# Side-chain swaps in an antibody Fv against a cystatin-B-like protein

Target, a cystatin-B-like protein from Anura: MAMVGGLGKSKPADEALQTLCDQVRPEVEAREGRTFSTFTAVECKTQVVSGTNYFIKVQVSDDEFIHVRVHKALPHEQGKLTLSACQGGKTKQDEILHF

Starting Fv: VH: QVQLQQSGADLVRPGASVKLSCTASGFTYNNIYVHWVKQRPEQGLEWIGRINLSNGIKKYAPKFQDKATLTADTSSNTAYLQLSSLTSEDTAVYYCGRVGFDASWGQGTTLTVSS VL: DIVMTQSQKLMSTSVGDRVSITCKASQIVGIYVAWYQQKPGQSPKPLIYLASKRQTGVPDRFTGSGSGTDFTLTINNVQSDDLADYFCLQEKDDPLTFGAGTKLELK

Computed backbone of the complex, before any changes:
Amino acid sequence: MAMVGGLGKSKPADEALQTLCDQVRPEVEAREGRTFSTFTAVECKTQVVSGTNYFIKVQVSDDEFIHVRVHKALPHEQGKLTLSACQGGKTKQDEILHF
Amino acid sequence: QVQLQQSGADLVRPGASVKLSCTASGFTYNNIYVHWVKQRPEQGLEWIGRINLSNGIKKYAPKFQDKATLTADTSSNTAYLQLSSLTSEDTAVYYCGRVGFDASWGQGTTLTVSS
Amino acid sequence: DIVMTQSQKLMSTSVGDRVSITCKASQIVGIYVAWYQQKPGQSPKPLIYLASKRQTGVPDRFTGSGSGTDFTLTINNVQSDDLADYFCLQEKDDPLTFGAGTKLELK
Repeated sequence: MAMVGGLGKSKPADEALQTLCDQVRPEVEAREGRTFSTFTAVECKTQVVSGTNYFIKVQVSDDEFIHVRVHKALPHEQGKLTLSACQGGKTKQDEILHF
Repeated sequence: QVQLQQSGADLVRPGASVKLSCTASGFTYNNIYVHWVKQRPEQGLEWIGRINLSNGIKKYAPKFQDKATLTADTSSNTAYLQLSSLTSEDTAVYYCGRVGFDASWGQGTTLTVSS
Repeated sequence: DIVMTQSQKLMSTSVGDRVSITCKASQIVGIYVAWYQQKPGQSPKPLIYLASKRQTGVPDRFTGSGSGTDFTLTINNVQSDDLADYFCLQEKDDPLTFGAGTKLELK
């Protein structure tokens, strides 16, 4: 069976990814225990599952980044977004890894 | 479940300083904010500030900027609230806690400032 | 600072009733409102976050609703164990601010 690590290559964020991030932003902030002044997706990797896992690098201040995992369900589940995990304390140079 | 254990009650004199502690356990997060709140019967609950246990980044409510100092010891997952130049207005119960998702609060520390 | 107003300080109810406790923000706070329960001599217990999401272990008879500036905590089938003060908290902007509380008592 395949190991974890079927991540696609990193891609720059686009408008659609930012829209996806904006929908989960309140839950990310709730998990981080504070609100952010900015919430800008900068890049992502995807993983095909039943639906899609998005592993997203999000800039939350000039020097502060977080990695966010969001699951987007298949169309028959209306593409429901679920915030799966967050990793705070990242830098611009930290590579998106499976988590 | 995250648990927060606070230091015991303290009785101090006006003009002194005190350092209250809050030790977090039961989690593996590397980016944890601890919030501090003051409660007095007639004033209700007042947010003092927050500090990140991993990197020490902190934020204060403006009214507490000259009263409170937040620090953290990452190795012991302990947050500290230091209160300086104590007066009777500092007599209160002080809570530490997490807000937002999976919130939890410590048992509170009663501080009495009395001559 | 954002002021959170709980207009009713005291509400009397009976076991089995439905009660609604309201909270109004002085500015738009979106869904960034939490609700807490506090009994005498105890620390505040988190009930609701993001206006409507229950914390783990909170019975489903506690529901939160609202967005923007107007928020409601509804307790269905009130039980004697629900005697407490209830506070709203806005988590939108620093400094975080609490409502003054609503005390729920049984008739």

The site comprised a helix spanning Pro26 to Glu32, the Gly33–Thr35 loop, and strands and loops around Glu64 and Cys86–Lys90. Antibody residues are marked VH or VL, unmarked residues are the target's, and numbering is sequential along each chain. All structures and binding changes came from a predictive model, not from experiments. Each variant was compared with its parent, the best design up to that point.

## VL L50V + K92V

VL Leu50 lay against Pro26, Glu27 and Ala30, and the VL Lys92 backbone hydrogen-bonded to Thr35. With valine at both positions, predicted binding was much weaker. The model could not place the variant reliably. Valine may have been too short to cover the helix from VL position 50, although the swaps were not separated.

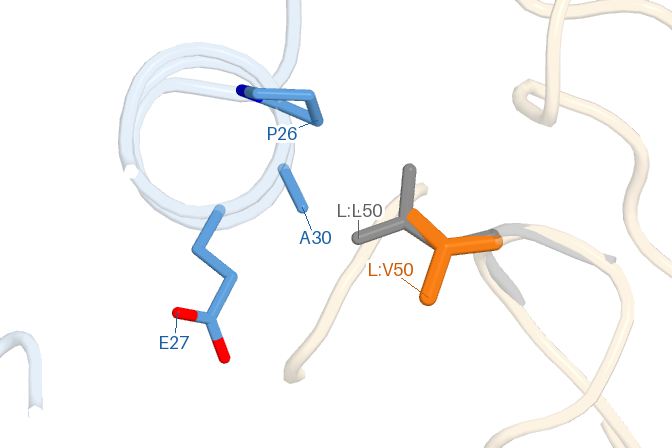
VL L50V overlaid on the parent's pose near Pro26, Glu27 and Ala30, with the old side chain gray, the new one orange and target residues blue. The close-ups each come from a single predicted structure, whose polar contacts are dashed; the text goes by what most predictions agree on, which may be fewer bonds.

## VH F101Y + VL Y32W

VH Phe101 contacted Ala30 and target Arg31, its backbone hydrogen-bonded to that of Ala30. VL Tyr32 rested against Pro26, Glu29 and Thr35 and hydrogen-bonded to Glu29. The variant was predicted to bind far more weakly, and no dependable complex emerged. Either enlarged ring could have crowded the helix.

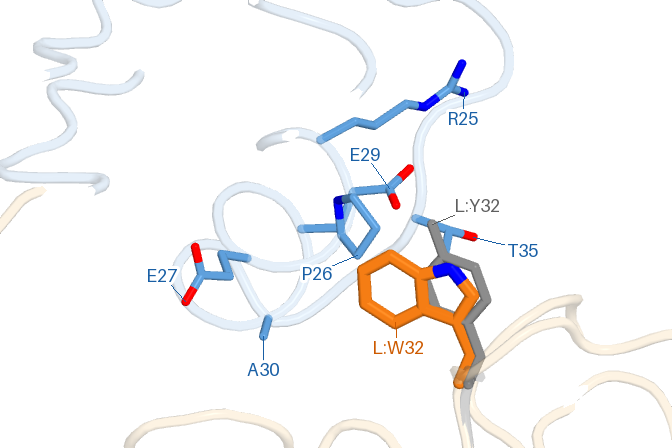
VL Y32W overlaid on the parent's pose, with Pro26, Glu29 and Thr35.

## VH F101Y + VL D93S

The same swap beside Ala30 and target Arg31 was paired with one at VL Asp93, which had no stable target contact. The combination was predicted to be neutral, and the parent was retained. VH Tyr101 reproduced the phenylalanine's contacts, while VL Ser93 stayed unengaged. This pointed to VL Y32W as the likelier cause of the preceding loss.

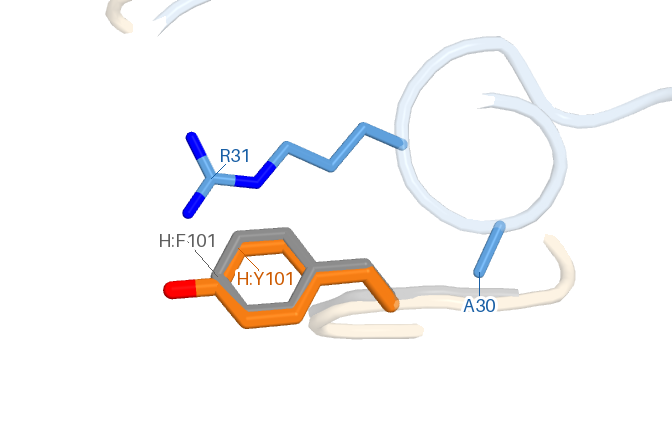
VH F101Y beside target Ala30 and Arg31.

## VH N31R + K58L

VH Asn31 hydrogen-bonded to Glu32 and touched Gly88, whereas VH Lys58 made no lasting contact. The variant was predicted to bind more tightly and became the parent. VH Arg31 formed a salt bridge with Glu32 while staying against Gly88, and VH Leu58 remained off the target. Elsewhere, VH Arg50 came close to the like-charged Arg34. The salt bridge was a plausible source of the gain, but neither swap was tested alone.

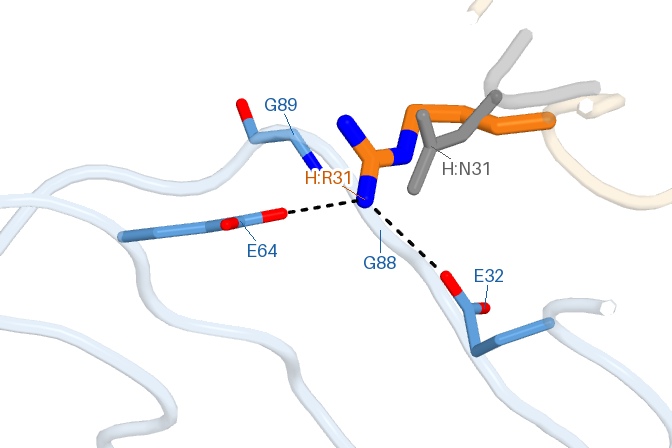
VH N31R with Glu32, Glu64, Gly88 and Gly89.

## VH R31D + F101M

These swaps reversed the charge paired with Glu32 and replaced the ring lying on Ala30 and target Arg31. Predicted binding was weaker. VH Asp31 still touched Gly88 but put a negative charge near Glu32. VH Met101 preserved the ring's contacts, and VH Arg98 gained a hydrogen bond to the backbone of target Arg31. Charge repulsion was the more evident explanation, though a cost from methionine could not be excluded.

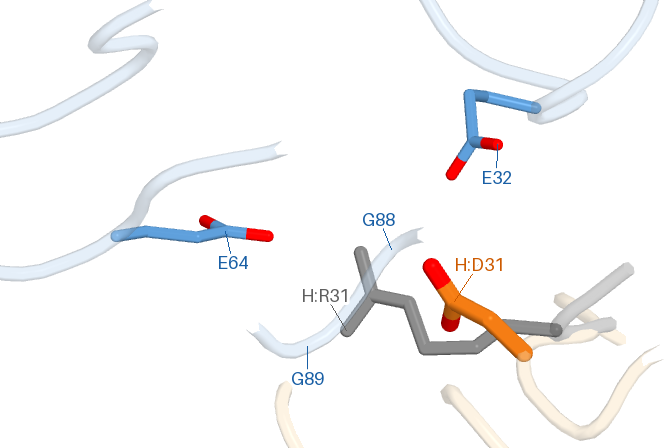
VH R31D with Glu32, Glu64, Gly88 and Gly89.

## VH Y33T + VL Y32N

VH Tyr33 lay along Arg34 and hydrogen-bonded to it, while VL Tyr32 spanned Pro26, Glu29 and Thr35. Exchanging both for small polar residues was predicted to be strongly deleterious. The binding mode became uncertain, probably because threonine and asparagine can hydrogen-bond but lack tyrosine's reach and broad surface.

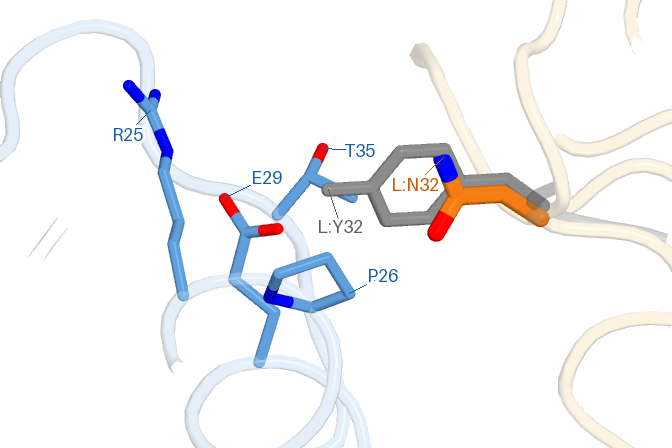
VL Y32N superposed on the parent's pose near Pro26, Glu29 and Thr35.

## VH Y29F + VL E91A

VH Tyr29 only grazed target Arg31 and Cys86, as VL Glu91 did Thr35. By the model, the variant was less likely to bind. VH Phe29 settled against Cys86, and VL Ala91 kept a marginal contact with Thr35. These contacts did not explain the decline.

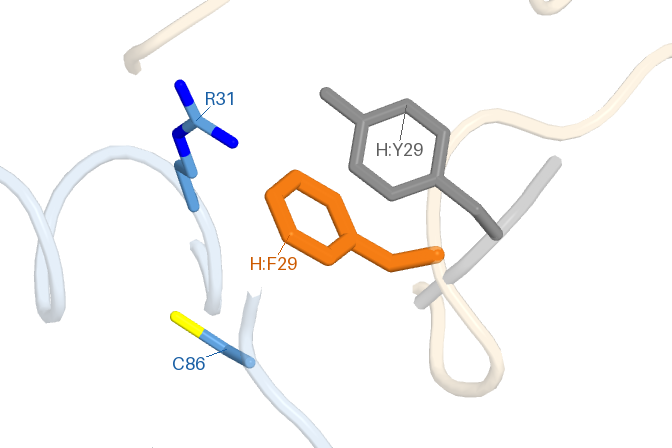
VH Y29F beside target Arg31 and Cys86.

## VH N52R + I57K

VH Asn52 had no persistent contact, and VH Ile57 just reached Glu64. With basic residues at both positions, predicted binding was stronger, and the variant became the parent. VH Arg52 formed salt bridges with Glu32 and Glu64, and VH Lys57 lay against Glu64 and paired with its charge. VH Arg31 gained a hydrogen bond to the Gly88 backbone, though it also neared the positive Lys90, and VH Arg98 bonded to the backbone of target Arg31. Long cationic side chains appeared to suit this acidic patch, with each swap's share unresolved.

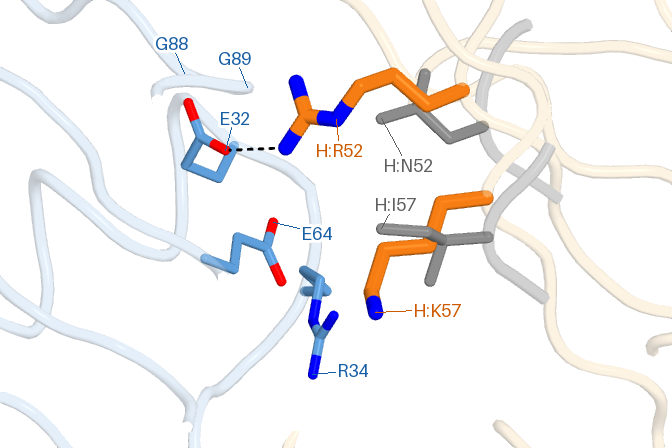
VH N52R + I57K with Glu32, Arg34, Glu64, Gly88 and Gly89.

## VH S54G + VL I31E

VH Ser54 did not engage the target, and VL Ile31 by now only brushed Pro26. The pair was predicted to be beneficial and was carried forward. Neither new residue made a stable contact. Instead, VH Tyr29 came to rest on Gly88 and Lys90 and hydrogen-bonded to the Gly88 backbone, as VH Arg31 lost its own bond there. The effect seemed indirect: glycine may have let the VH loops adjust, but the contacts did not establish which swap mattered.

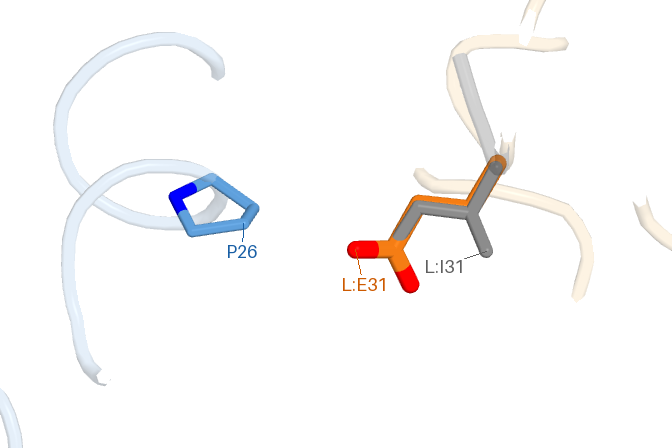
VL I31E beside Pro26.

## VH G100N + VL L50I

VH Gly100 lightly touched Ala30, and VL Leu50 covered Pro26, Glu27 and Ala30. The model rated this variant much less likely to bind and found no reliable placement. Space against the helix may have been too tight for a side chain at VH position 100. Alternatively, isoleucine, which branches near the backbone like the earlier valine, may have fitted poorly.

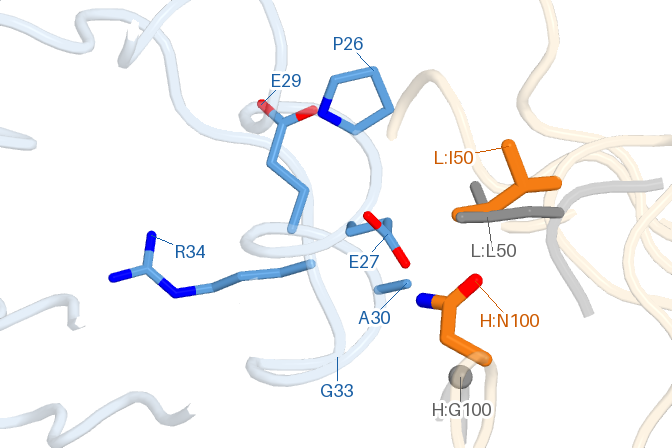
VH G100N + VL L50I with Pro26, Glu27, Ala30 and Gly33.

## VH Y33A + F101Y

This variant removed the VH Tyr33 ring from Arg34 and added a hydroxyl to VH Phe101, beside Ala30 and target Arg31. Predicted binding was far weaker. VH Ala33 merely skimmed Glu32, while VH Tyr101 kept the helix contacts. VH Arg52 lost Glu64 and Gly89, and VH Tyr29 left Lys90. Since VH F101Y had been tolerated earlier, the missing grip on Arg34 was the probable cause.

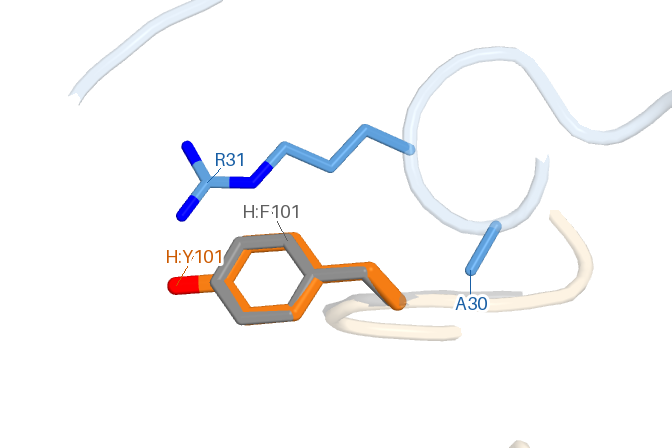
VH F101Y with target Ala30 and Arg31.

## VH R31L + Y33V

In the parent, VH Arg31 no longer paired with Glu32 but hydrogen-bonded to the Gly89 backbone near Lys90, and VH Tyr33 held Arg34. Aliphatic replacements were predicted to be highly deleterious. VH Leu31 touched Gly89 without bonding, and VH Val33 made only glancing contact with Glu32, Gly33 and Arg34. VL Glu31 reached Pro26, but losses elsewhere included the salt bridge from VH Lys57 to Glu64. Both side chains lacked hydrogen-bonding groups, which probably mattered on this polar surface.

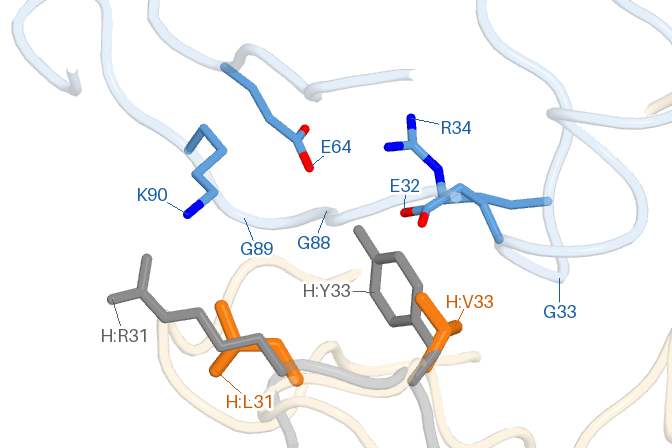
VH R31L + Y33V with Glu32, Arg34, Glu64, Gly89 and Lys90.

## VH R52S + F101Y

VH Arg52 bridged Glu32 and Glu64 and lay over Gly88 and Gly89, while VH Phe101 met Ala30 and target Arg31. The variant was predicted to bind much more weakly. VH Ser52 had no stable contact, whereas VH Tyr101 again matched phenylalanine. VH Tyr29 shifted toward Glu32 and Cys86, and the hydrogen bonds to the Gly88 and Gly89 backbones disappeared. Serine was most likely too short, as well as uncharged, to replace arginine.

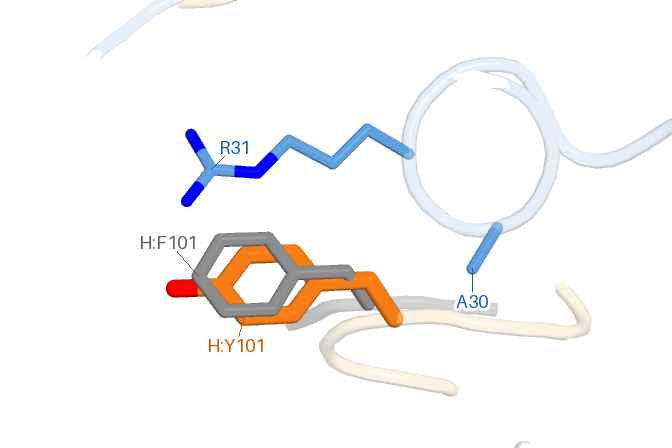
VH F101Y next to target Ala30 and Arg31.

## VH Y29F + VL Y49H

VH Tyr29 lay along Gln87, Gly88 and Lys90, hydrogen-bonded to the Gly88 backbone, and the framework residue VL Tyr49 contacted Ala30. Predicted binding weakened sharply. VH Phe29 disengaged, VL His49 scarcely reached Ala30, and both VH Arg31 and VH Arg52 lost Gly89. The VH Tyr29 hydroxyl may have tethered its ring to the target loop, although the smaller histidine could also have contributed.

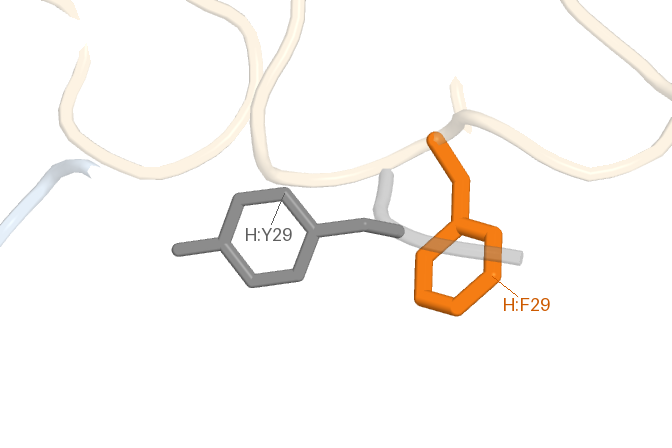
VH Y29F with the parent overlaid on the variant's pose and no target residue near enough to draw.

## VH Y29N + R50K

VH Tyr29 engaged the Gln87–Lys90 stretch, and VH Arg50 rested against Arg34 despite their shared charge. By the model, the variant was far less likely to bind, and its position on the target was unresolved. Asparagine may have lacked the necessary reach, and lysine kept the repulsive charge without arginine's flat group, which can stack on another arginine.

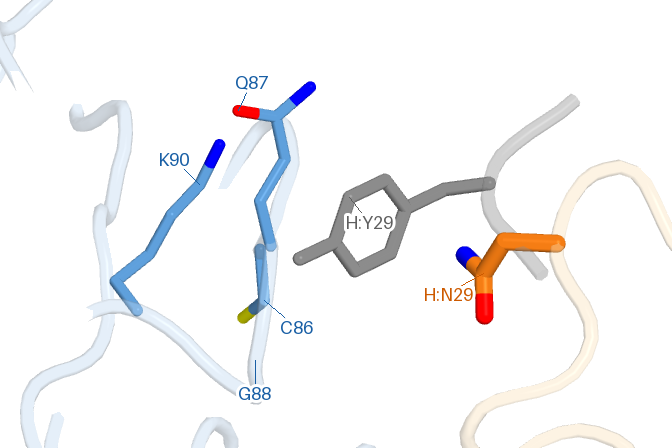
VH Y29N with Cys86, Gln87, Gly88 and Lys90.

## VH R50W + VL Y32I

VH Arg50 flanked Arg34, and VL Tyr32 touched Pro26 and Thr35 while hydrogen-bonding to Glu29. The swaps were predicted to be strongly deleterious. VH Trp50 maintained contact with Arg34, but VL Ile32 kept only Pro26, and VH Tyr29 left Gln87 and Gly88. New hydrogen bonds from VH Tyr33 to Glu64 and VL Asp94 to Thr35 did not compensate. Losing the VL tyrosine plausibly outweighed any relief of repulsion, though tryptophan's bulk may also have been disruptive.

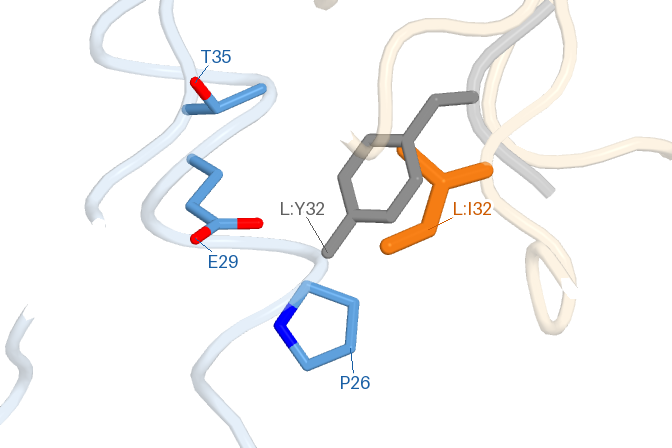
VL Y32I with Pro26, Glu29 and Thr35.

## VH Y29L + R98G

VH Tyr29 contacted Gln87, Gly88 and Lys90, whereas VH Arg98 was only marginally in touch with target Arg31. Predicted binding was much weaker, with no well-defined complex. Leucine could not supply tyrosine's hydrogen bond, and glycine may have loosened CDR-H3.

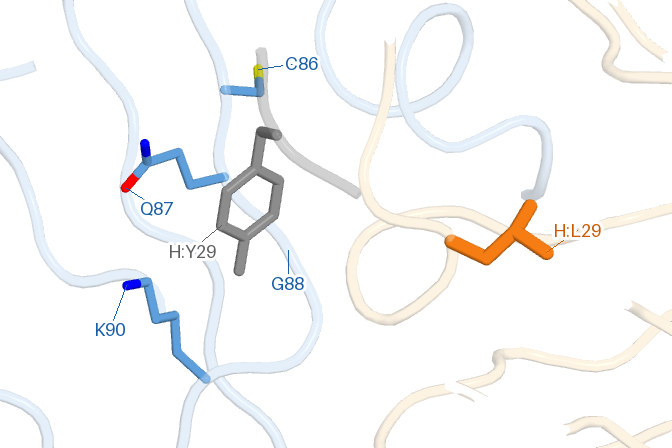
VH Y29L superposed on the parent's pose near Cys86, Gln87, Gly88 and Lys90.

## VH R52E + VL E31Q

VH Arg52 paired with Glu32 and Glu64, while VL Glu31 had no regular target partner. The variant was predicted to bind far more weakly. VH Glu52 made no stable contact, and VL Gln31 touched Pro26. VH Arg31 paired with Glu64, close to Arg34, and VH Tyr29 lost Gln87 and Gly88. The acidic patch probably repelled the glutamate, consistent with the need for a positive charge suggested by VH R52S.

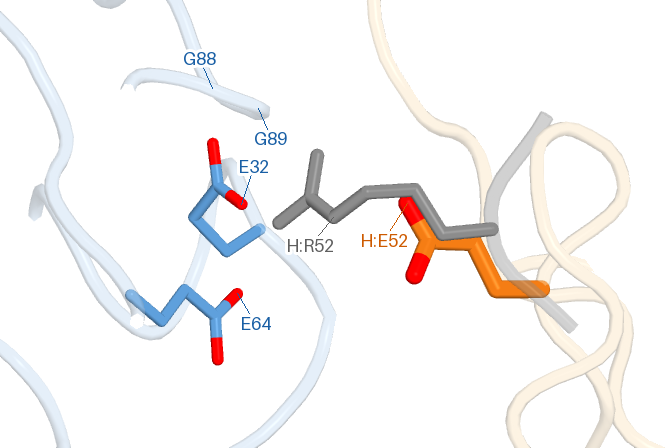
VH R52E with Glu32, Glu64, Gly88 and Gly89.

## VH N31R + N52R + S54G + I57K + K58L + VL I31E

The best design overall carried these swaps and was predicted to bind far more tightly than the starting Fv, with a confidently modelled interface.

Its sequence: VH: QVQLQQSGADLVRPGASVKLSCTASGFTYNRIYVHWVKQRPEQGLEWIGRIRLGNGKLKYAPKFQDKATLTADTSSNTAYLQLSSLTSEDTAVYYCGRVGFDASWGQGTTLTVSS VL: DIVMTQSQKLMSTSVGDRVSITCKASQIVGEYVAWYQQKPGQSPKPLIYLASKRQTGVPDRFTGSGSGTDFTLTINNVQSDDLADYFCLQEKDDPLTFGAGTKLELK

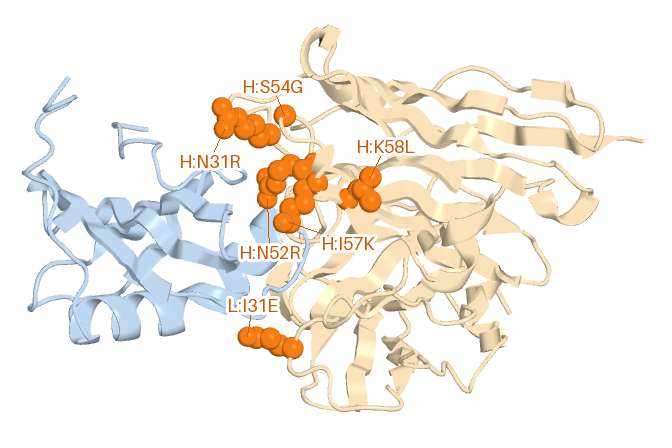
The whole final complex, with the target pale blue, the Fv pale orange and side chains that differ from the start as orange spheres.

## What the predictions favored

Because swaps came in pairs, preferences at single positions remained inferences. The predictions favored long, positive side chains facing Glu32 and Glu64, most clearly arginine at VH position 52, accompanied by lysine at VH position 57. Arginine was also preferred at VH position 31, where it ultimately bonded to the Gly89 backbone. VH Gly54, VH Leu58 and VL Glu31 were carried along without stable contacts of their own.

Tyrosine was favored wherever ring contact coincided with a hydrogen bond: VH Tyr33 on Arg34, VH Tyr29 on Gly88, and VL Tyr32 among Pro26, Glu29 and Thr35. The helix face around Ala30 was best served by a close, largely hydrophobic fit from VL Leu50, VL Tyr49 and phenylalanine or tyrosine at VH position 101, beside the small VH Gly100. VH Arg50 against Arg34, VH His35 and VH Val99 at Gly33, VL Lys53 at Glu27 and the VL Lys92 backbone at Thr35 completed the interface.

The predictions argued against acidic residues at VH positions 31 and 52, shortening VH Arg52, replacing the hydrogen-bonding tyrosines even with other aromatics, and placing valine or isoleucine at VL position 50.